# Minibinder variants against a bacterial cupin domain protein

The target was a bacterial (S)-ureidoglycine aminohydrolase cupin domain-containing protein.

Target sequence: MATPTSSAHDTANIDLGAKAEKPNATIPGTADAAVTVWEDDRIDTGLWECTPGAFAATRVGYTEICTILSGTVTLEVEGAEPELFGPGDVMVTPSGWEGTWIVHEPLRKHYTIIKD

Starting binder sequence: MKLSDEEIEKVFLEIIESGDVEGFKIFQRYVQKNDGLEGVEFLSKLIQEVKKDPEKKAVWERFWRASSR

Modelled complex:
């Protein structure tokens, strides 16, 4: 029995649906949308996009690996130097991570959540 | 004193040409004008305008690539 592939093709052009304002926005009006490629008890992977804006994020019970597909963003972590990311960059926000995302341009990423 | 849009773009270009990440952060706060969505949208539009000129686009791309850790 074959196990089918779960896939997304042409990730820059996939319609992720209508954006909704993030409840964790630190600048009101910051909105995102996502579609899941695959999710099970261990992982959740998919595509996500966000308007320019800002939001606070925490990682409780999971690690998130992101590849930036388009746009630019700064991550601010208390006590660390801010980091700026753009297309082709990879970031890992491990379990226990806390920080602020400051989205400079419309941002799209491929994310993979690895559950603890 | 208030800066024209052209003066603001010149300051932005000087900051990114110098690779000044802290200057970029300060500039971002200045254009946000009291920490609002309007300010973030303004910076986003400024970046898009810069990217229309291939020479300025290259400066922006060198900046964020060099600023990556």
């Amino acid at each position: 029995m074959a196990t089918p592939t779960s896939s997304a093709h042409d990730t820059a052009n996939i319609d992720l649906g209508a954006k909704a304002e993030k409840p964790n926005a630190t600048i009101p009006g910051t909105a995102d949308a996502a579609v899941t490629v695959w999710e099970d008890d261990r992982i959740d992977t998919g595509l996500w996009e966000c308007t320019p804006g800002a939001f606070a994020a925490t990682r409780v019970g999971y690690t998130e690996i992101c590849t930036i597909l388009s746009g630019t963003v700064t991550l601010e972590v208390e006590g660390a130097e801010p980091e700026l990311f753009g297309p082709g960059d990879v970031m890992v926000t491990p379990s226990g991570w806390e920080g602020t995302w400051i989205v400079h341009e419309p941002l799209r990423k491929h994310y993979t959540i690895i559950k603890d | 004193m208030k800066l024209s849009d052209e003066e603001i773009e010149k300051v932005f270009l000087e900051i990114i040409e110098s690779g000044d990440v802290e200057g970029f952060k300060i500039f971002q706060r200045y254009v946000q004008k009291n920490d609002g969505l309007e300010g973030v949208e303004f910076l986003s539009k400024l970046i898009q305008e810069v990217k229309k000129d291939p020479e300025k686009k290259a400066v922006w791309e060198r900046f964020w690539r060099a600023s990556s850790r």

All structures and binding changes here came from computed predictions of each variant's interface, and none was measured.

## Binder contacts around target His104, Glu105 and Leu84

The first mutant, p.Phe24Leu with p.Lys51Arg, seemed to hurt predicted binding badly compared with the starting design, which served as the reference. In that design, binder Phe24 on helix 2 rested against target His104, and binder Lys51 on helix 3 formed a salt bridge with target Glu105. The mutant could not be placed reliably on the target. Arginine keeps the positive charge whereas leucine gives up the aromatic ring, but either could have been responsible.

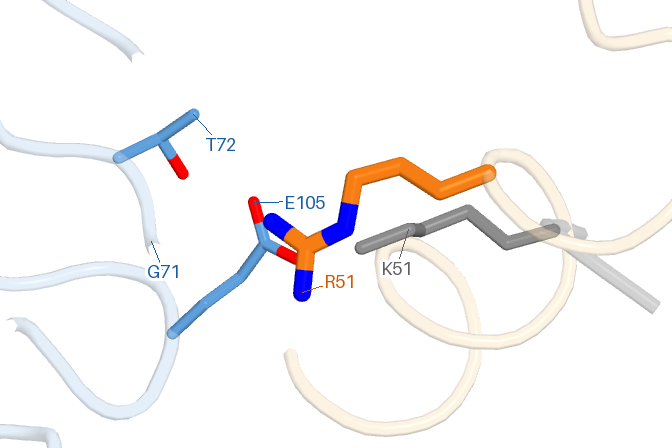
Binder p.Lys51Arg laid onto the reference pose near target Thr72 and Glu105, with the old side chain in gray, the new one in orange and target residues in blue. Throughout, dashed lines are the polar contacts of just the one model drawn; the description keeps to bonds found in a majority of the models.

Together, p.Val40Leu, p.Trp64Leu and p.Ser67Trp greatly weakened predicted binding. Binder Val40 had touched target Pro52 and Gly53, binder Trp64 on helix 4 had covered target Thr72, Leu84, Gly86 and Pro87, and binder Ser67 had leaned on target Leu84. No dependable pose emerged. Leucine probably could not span the surface that tryptophan had covered, although the two enlarged side chains may also have crowded the interface.

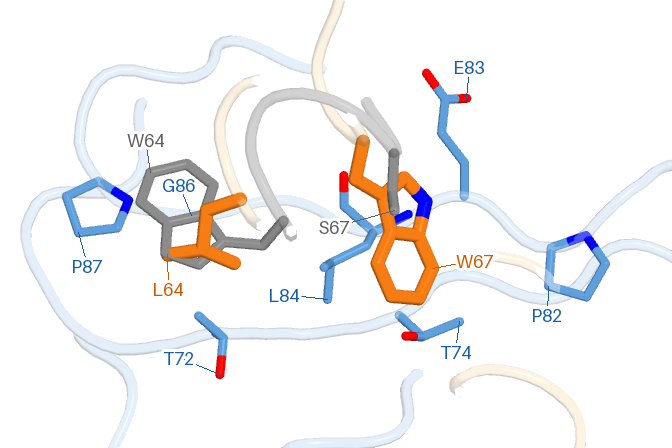
Binder p.Trp64Leu and p.Ser67Trp with target residues including Thr72, Leu84, Gly86 and Pro87.

With p.Phe24Ser and p.Ser68Ile, the design was predicted to be a poorer binder than the reference. Small, polar serine replaced the ring that had met target His104, while binder Ser68, in the terminal loop, had only grazed target Leu84 and Asp89. Loss of the ring seemed the likelier cause, but the mutant's position was too uncertain to confirm this.

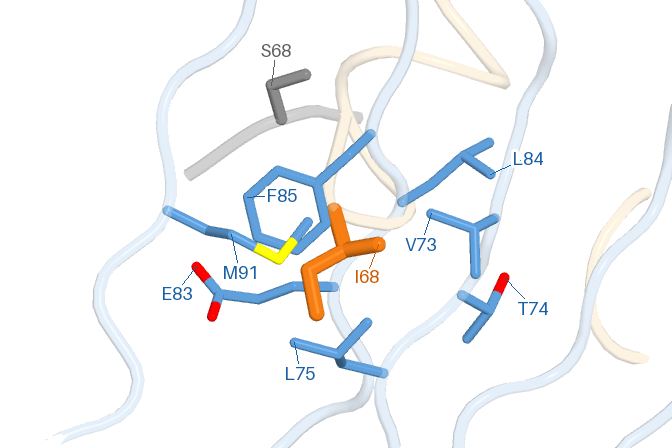
Binder p.Ser68Ile laid onto the reference pose, with target Glu83, Leu84 and Phe85 among the residues drawn.

The combination of p.Phe24Tyr, p.Gln48Lys and p.Trp64Leu was expected to disfavor complex formation. It added a hydroxyl to the ring beside target His104, replaced the helix 3 glutamine that hydrogen-bonded to target Glu105, and shrank the binder's broad tryptophan contact. Lysine could in principle pair with glutamate, but there was no trustworthy pose in which to check. The starting design remained the reference.

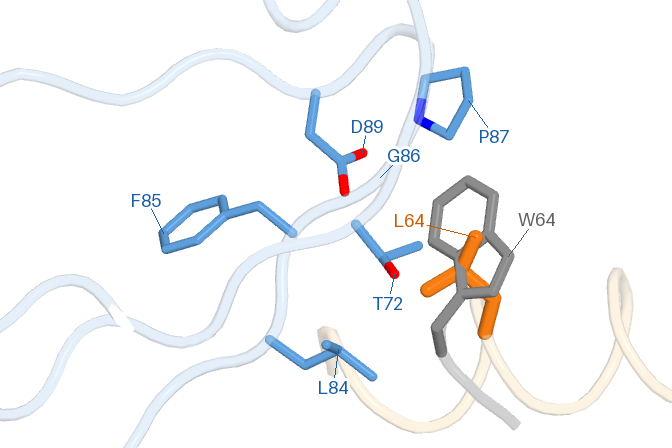
Binder p.Trp64Leu beside target Thr72, Asp89 and the stretch from Leu84 to Pro87.

## Binder helix 2 and its neighbors

Predicted engagement of the target intensified greatly with p.Val21Leu and p.Gln28Ala, both on helix 2. Binder Val21 had made no consistent contact, and leucine there just reached target Leu84. Binder Gln28 had brushed target Ile102 and His104, and alanine kept only the light touch on His104.

Other gains appeared along the same helix: binder Phe24 met target Leu84, binder Lys25 hydrogen-bonded to the backbone of target Pro82, and binder Gln32 settled against target Ile27. A smaller residue at binder position 28 may have let the helix sit more snugly, though neither substitution was tested alone. Both were carried forward in the new reference.

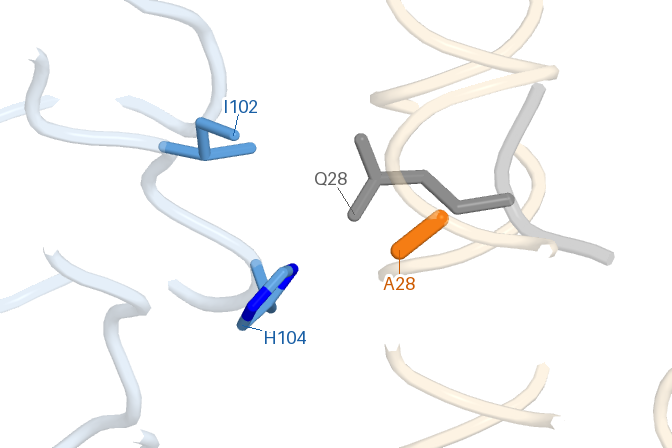
Binder p.Gln28Ala with target Ile102 and His104.

Adding p.Gln32Arg, p.Ile47Thr and p.Gln48Lys appeared to harm modelled binding severely. In the reference, binder Gln32 lay against target Ile27, Ala54 and Ile102, while binder Ile47 and Gln48 both engaged target Glu105. The mutant adopted a different pose. Its Arg32 hydrogen-bonded to the backbone of target Gly96 and touched target Glu98, its Thr47 skimmed target Val60 and Gly61, and its Lys48 met target Asp116. These contacts apparently made a poor exchange for the original ones.

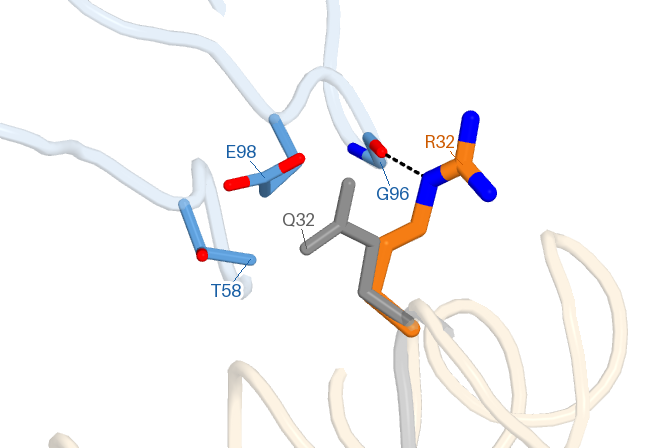
Binder p.Gln32Arg near target Thr58, Gly96 and Glu98, with the old binder laid onto the new pose.

The substitutions p.Ala28Ile, p.Arg29Lys and p.Gln32Arg sharply reduced computed binding. Binder Ala28 had sat lightly against target His104, binder Arg29 had formed a salt bridge with target Glu76, and binder Gln32 had faced a nonpolar patch. The prediction settled on no clear arrangement. Branched bulk at position 28, a shorter reach at 29 and a long cation at 32 were all plausible liabilities for the binder.

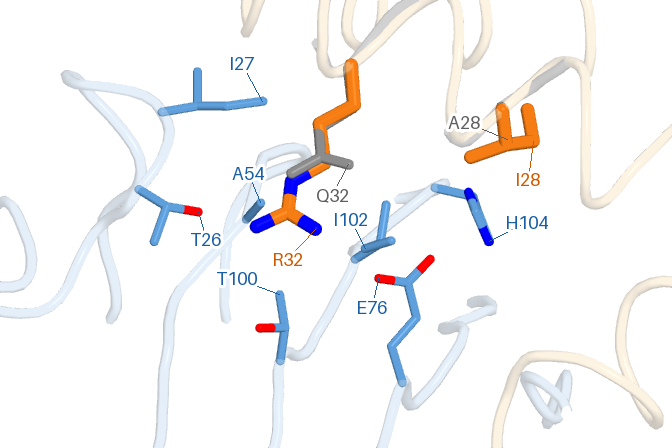
Binder p.Gln32Arg and p.Ala28Ile laid onto the reference pose near target Ile27, Ala54, Ile102 and His104.

A mutant carrying p.Phe24Ser, p.Lys25Ile and p.Ser68Lys was modelled as a far poorer binder than the reference. Binder Phe24 had spanned target Leu84 and His104, and binder Lys25 had given the backbone of target Pro82 a hydrogen bond that an isoleucine side chain cannot supply. Binder Ser68 had no stable partner. The helix 2 changes were thus the stronger suspects, although no reliable pose was available to separate them.

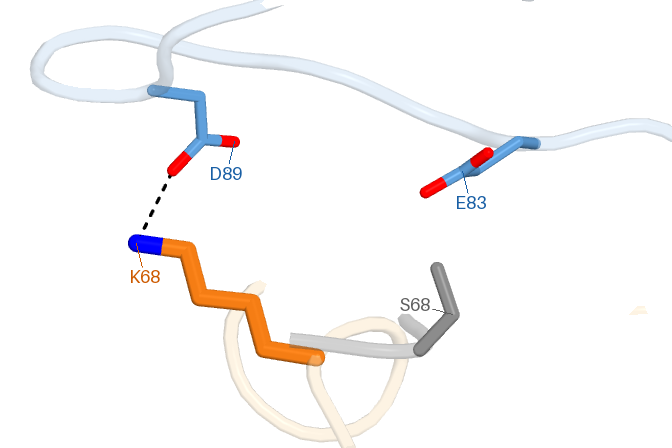
Binder p.Ser68Lys with target Glu83 and Asp89.

## The target surface around Thr72, Glu76 and Leu84

Pairing p.Arg29Lys with p.Phe63Val was predicted to disfavor complex formation strongly. Binder Arg29 had paired with target Glu76, whereas binder Phe63 on helix 4 made only glancing contact with target Leu84. The mutant's placement was unresolved. Lysine may have been an inadequate stand-in for arginine's broad guanidinium group, or the phenylalanine may have supported the binder's own fold.

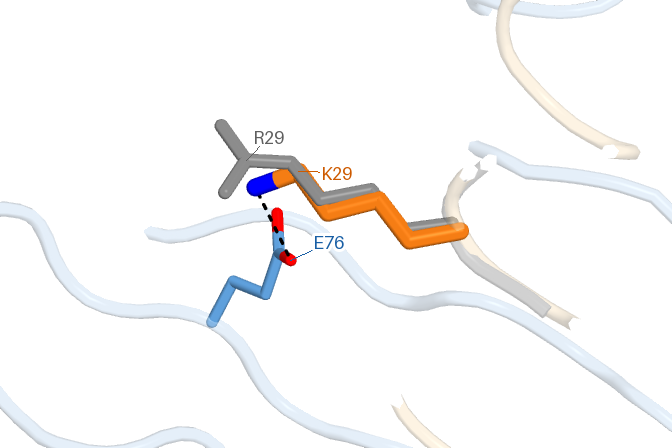
Binder p.Arg29Lys with target Glu76.

Modelled engagement waned steeply with p.Val11Glu and p.Trp64Lys. Binder Trp64 had lain across target Thr72 and the whole run from Leu84 to Pro87, a surface that a narrow, charged lysine would probably cover poorly. Binder Val11 on helix 1 had no lasting target contact, so any effect of a charge there was presumably indirect. No convincing complex was obtained.

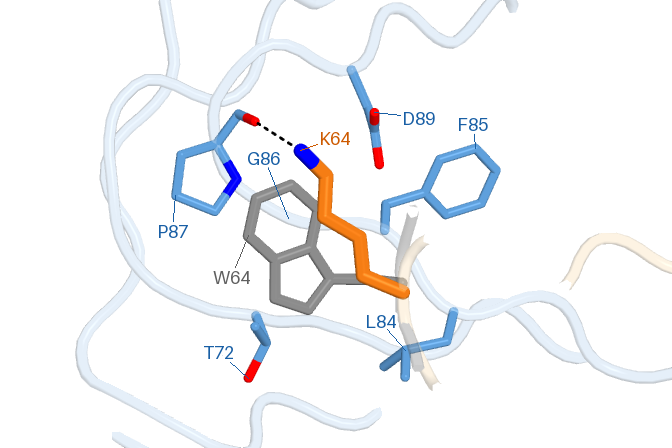
Binder p.Trp64Lys with target Thr72, Leu84, Phe85, Gly86, Pro87 and Asp89.

The set of p.Phe24Ile, p.Gln32Phe and p.Ser67Glu seemed very damaging to predicted binding. Binder Ser67 had hydrogen-bonded to the backbone of target Leu84, and a charged glutamate side chain cannot act as a donor. The mutant also lost the ring beside target His104 and introduced one at the position facing target Ile27, Ala54 and Ile102. That nonpolar patch might seem to suit phenylalanine, but this combination produced no well-defined pose.

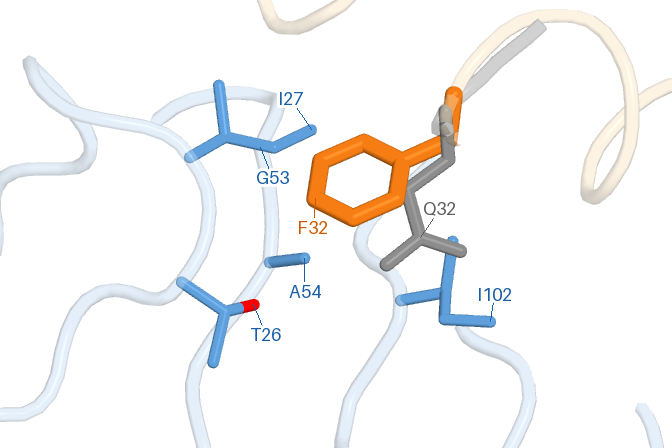
Binder p.Gln32Phe laid onto the reference pose near target Ile27, Ala54 and Ile102.

Introducing p.Phe24Ser, p.Gly36Tyr and p.Trp60Arg weakened computed binding by a wide margin. Binder Gly36, in the loop between helices 2 and 3, had grazed target Ile27, and binder Trp60 on helix 4 had touched target Thr72 while hydrogen-bonding to target Glu105. The mutant could not be positioned with confidence. Removing two aromatic contacts was probably costly, and replacing a flexible glycine may have strained the loop.

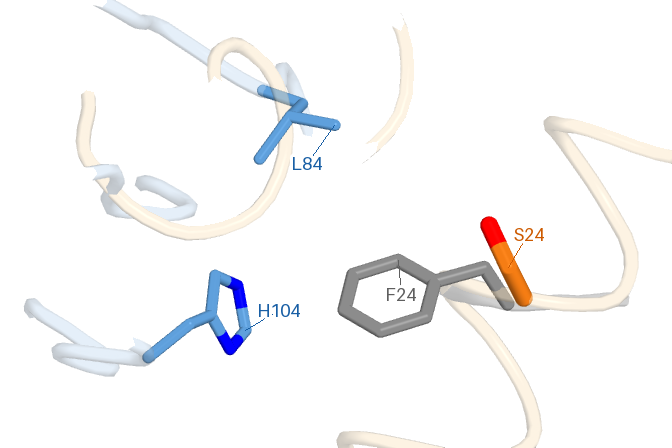
Binder p.Phe24Ser laid onto the reference pose with target Leu84 and His104.

## Binder helix 3 and the target loops

The p.Ser44Asp and p.Trp64Arg mutant was expected to bind less well than the reference. Binder Ser44 had rested on target Pro52 and hydrogen-bonded to the backbone of target His104, and binder Trp64 had covered the target's Leu84 patch. In the mutant's different pose, its Arg64 formed salt bridges with target Glu39 and Asp44 and touched target Tyr62, but also lay against the positive target Lys115. The binder's own Asp44 sat close to target Asp116. These like-charge pairs and the loss of the old contacts may have outweighed the new bridges.

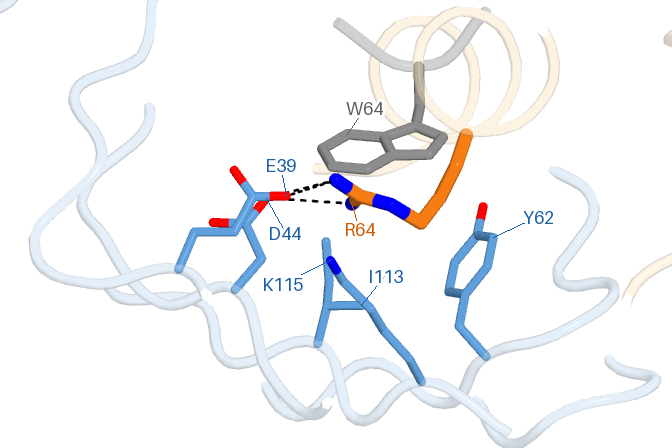
Binder p.Trp64Arg near target Glu39, Asp44, Tyr62 and Lys115, with the old binder laid onto the new pose.

In the prediction, p.Leu37Gln with p.Val40Phe heavily disfavored complex formation. Binder Leu37 had nestled against target Ile27 and Gly29, but glutamine there found no steady partner. Binder Val40 had met target Pro52, whereas phenylalanine lay on target Thr74, Glu76, Pro82 and Ile102 in a shifted pose. Among other rearrangements, binder Lys25 traded its hydrogen bond to target Pro82 for a salt bridge with target Asp89, and binder Phe24 left target His104. The shift suggested that this end of helix 3 helped hold the whole binder in register.

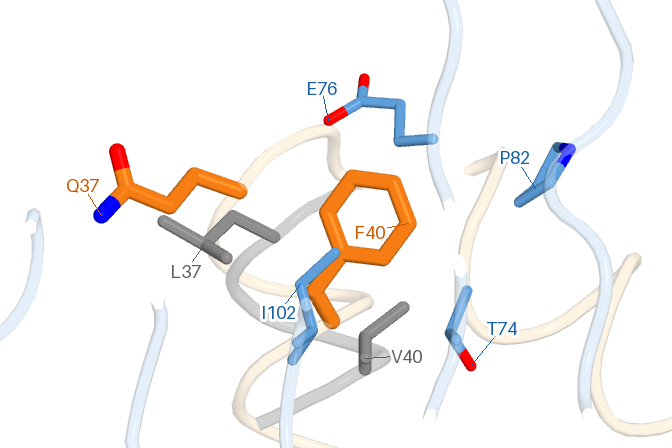
Binder p.Val40Phe and p.Leu37Gln with target Thr74, Glu76, Pro82 and Ile102, the old binder laid onto the new pose.

Computed engagement fell sharply with p.Leu21Met, p.Phe24Met and p.Leu37Met. Between them, the original binder residues had contacted target Leu84, His104, Ile27 and Gly29. All three positions stayed nonpolar, yet no credible pose resulted. Side-chain shape or rigidity therefore seemed to matter at one or more of them, since flexible methionine reproduces neither a branch nor a ring.

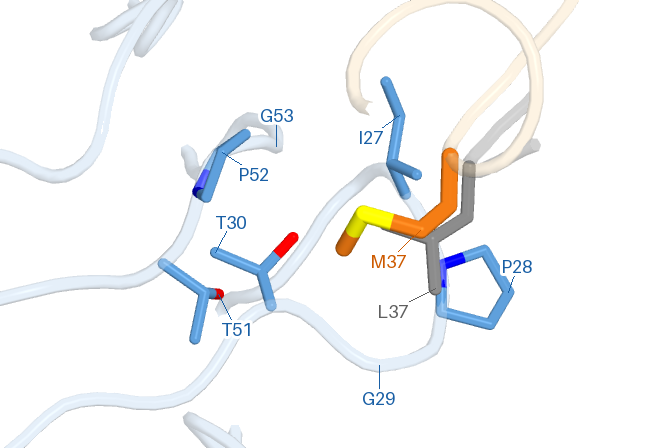
Binder p.Leu37Met with target residues including Ile27, Pro28, Gly29 and Pro52.

Combining p.Ile47Asn and p.Trp64Met looked highly detrimental to predicted binding. Binder Ile47 had pressed against target Glu105, and asparagine offered less nonpolar surface for that role. Methionine at binder position 64 lacked the flat face that had covered target Thr72 and Leu84 through Pro87. Reduced packing was a reasonable inference, though the mutant's own contacts could not be established.

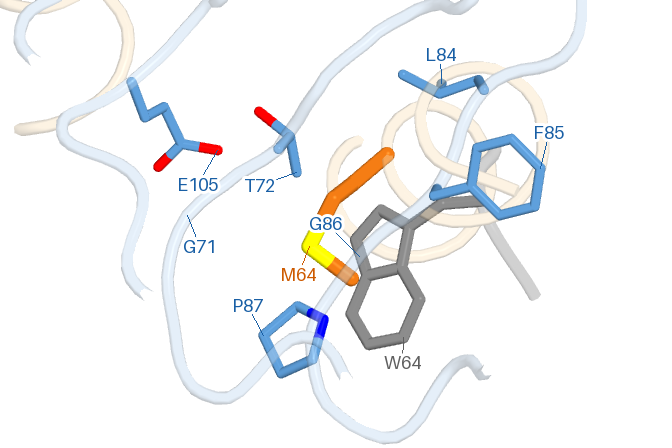
Binder p.Trp64Met laid onto the reference pose near target Thr72, Leu84, Gly86 and Pro87.

With p.Leu21Val, p.Ile47Tyr and p.Lys51Asn, the design was predicted to be a much poorer binder than the reference. Binder position 21 reverted to its starting residue, and the other two substitutions altered partners of target Glu105. Neutral asparagine could not preserve the salt bridge, and tyrosine may have been too bulky for the space isoleucine had filled. The binding arrangement was again uncertain, and the reference still carried only p.Val21Leu and p.Gln28Ala.

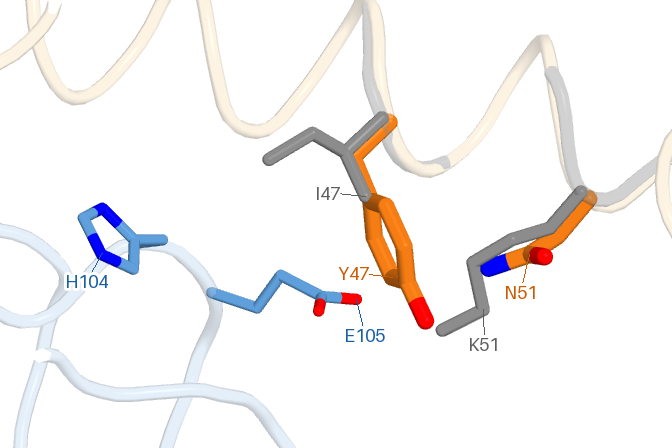
Binder p.Ile47Tyr and p.Lys51Asn laid onto the reference pose with target His104 and Glu105.

## Binder helix 2 along target Pro82 to Leu84

The substitutions p.Leu21Lys, p.Lys25Met and p.Gln32Asp were predicted to favor complex formation. Binder Lys21 made fuller contact with target Leu84 than leucine had, plausibly through its long hydrocarbon stem. Binder Met25 gave up the backbone hydrogen bond but extended along target Pro82, Glu83 and Leu84. Binder Asp32 kept contact with target Ile27 while losing target Ala54 and Ile102.

Elsewhere, binder Arg29 gained contact with target Ile102, and binder Glu22 was no longer close to the like-charged target Glu81, although binder Phe24 lost its contact with target Leu84. Broader packing and less repulsion may explain the result, but no single substitution could be credited. This mutant became the reference.

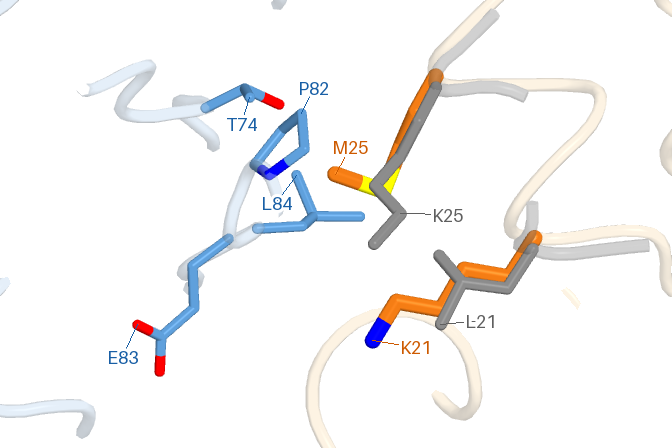
Binder p.Lys25Met and p.Leu21Lys with target Thr74, Pro82, Glu83 and Leu84.

## The whole interface

The best design overall differed from the start by p.Val21Lys, p.Lys25Met, p.Gln28Ala and p.Gln32Asp, all on helix 2. It was predicted to bind far better than the starting design, and its interface was modelled with confidence.

Best binder sequence: MKLSDEEIEKVFLEIIESGDKEGFMIFARYVDKNDGLEGVEFLSKLIQEVKKDPEKKAVWERFWRASSR

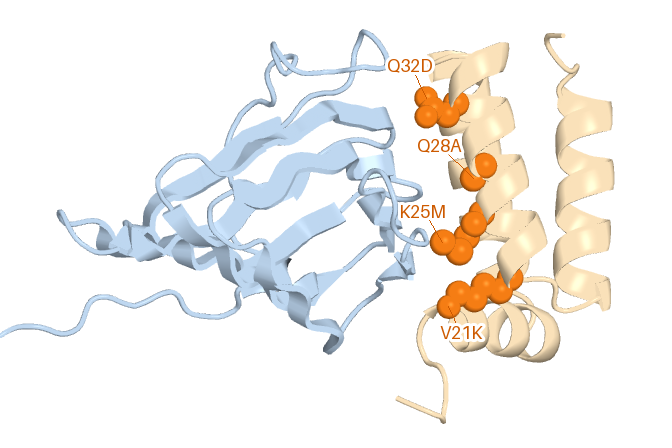
The whole final complex, with the target in pale blue, the binder in pale orange and side chains that differ from the start as orange spheres.

The predictions favored a binder with three aromatic contacts: Phe24 against target His104, Trp60 at target Thr72 and Glu105, and Trp64 across target Thr72 and Leu84 through Pro87. On helix 3, they favored aliphatic Leu37 and Val40 against the target loops bearing Ile27 and Pro52, and a small Ser44 hydrogen-bonded to the backbone of target His104. Target Glu105 was best served by packing from binder Ile47, a hydrogen bond from binder Gln48 and a positive charge from binder Lys51.

On helix 2, the preferred combination had long, unbranched side chains at positions 21 and 25, alanine at 28, aspartate at 32 and an arginine at 29 to pair with target Glu76. Binder Arg69, which was never varied, also formed a salt bridge with target Glu83.

The predictions disfavored combinations that replaced the binder's aromatic contacts, disturbed the partners of target Glu105, or put bulky residues at binder positions 28, 32 or 40. Every mutant carried several substitutions, so these preferences were inferred from groups of changes, with the most repeated support for keeping binder Phe24 and Trp64.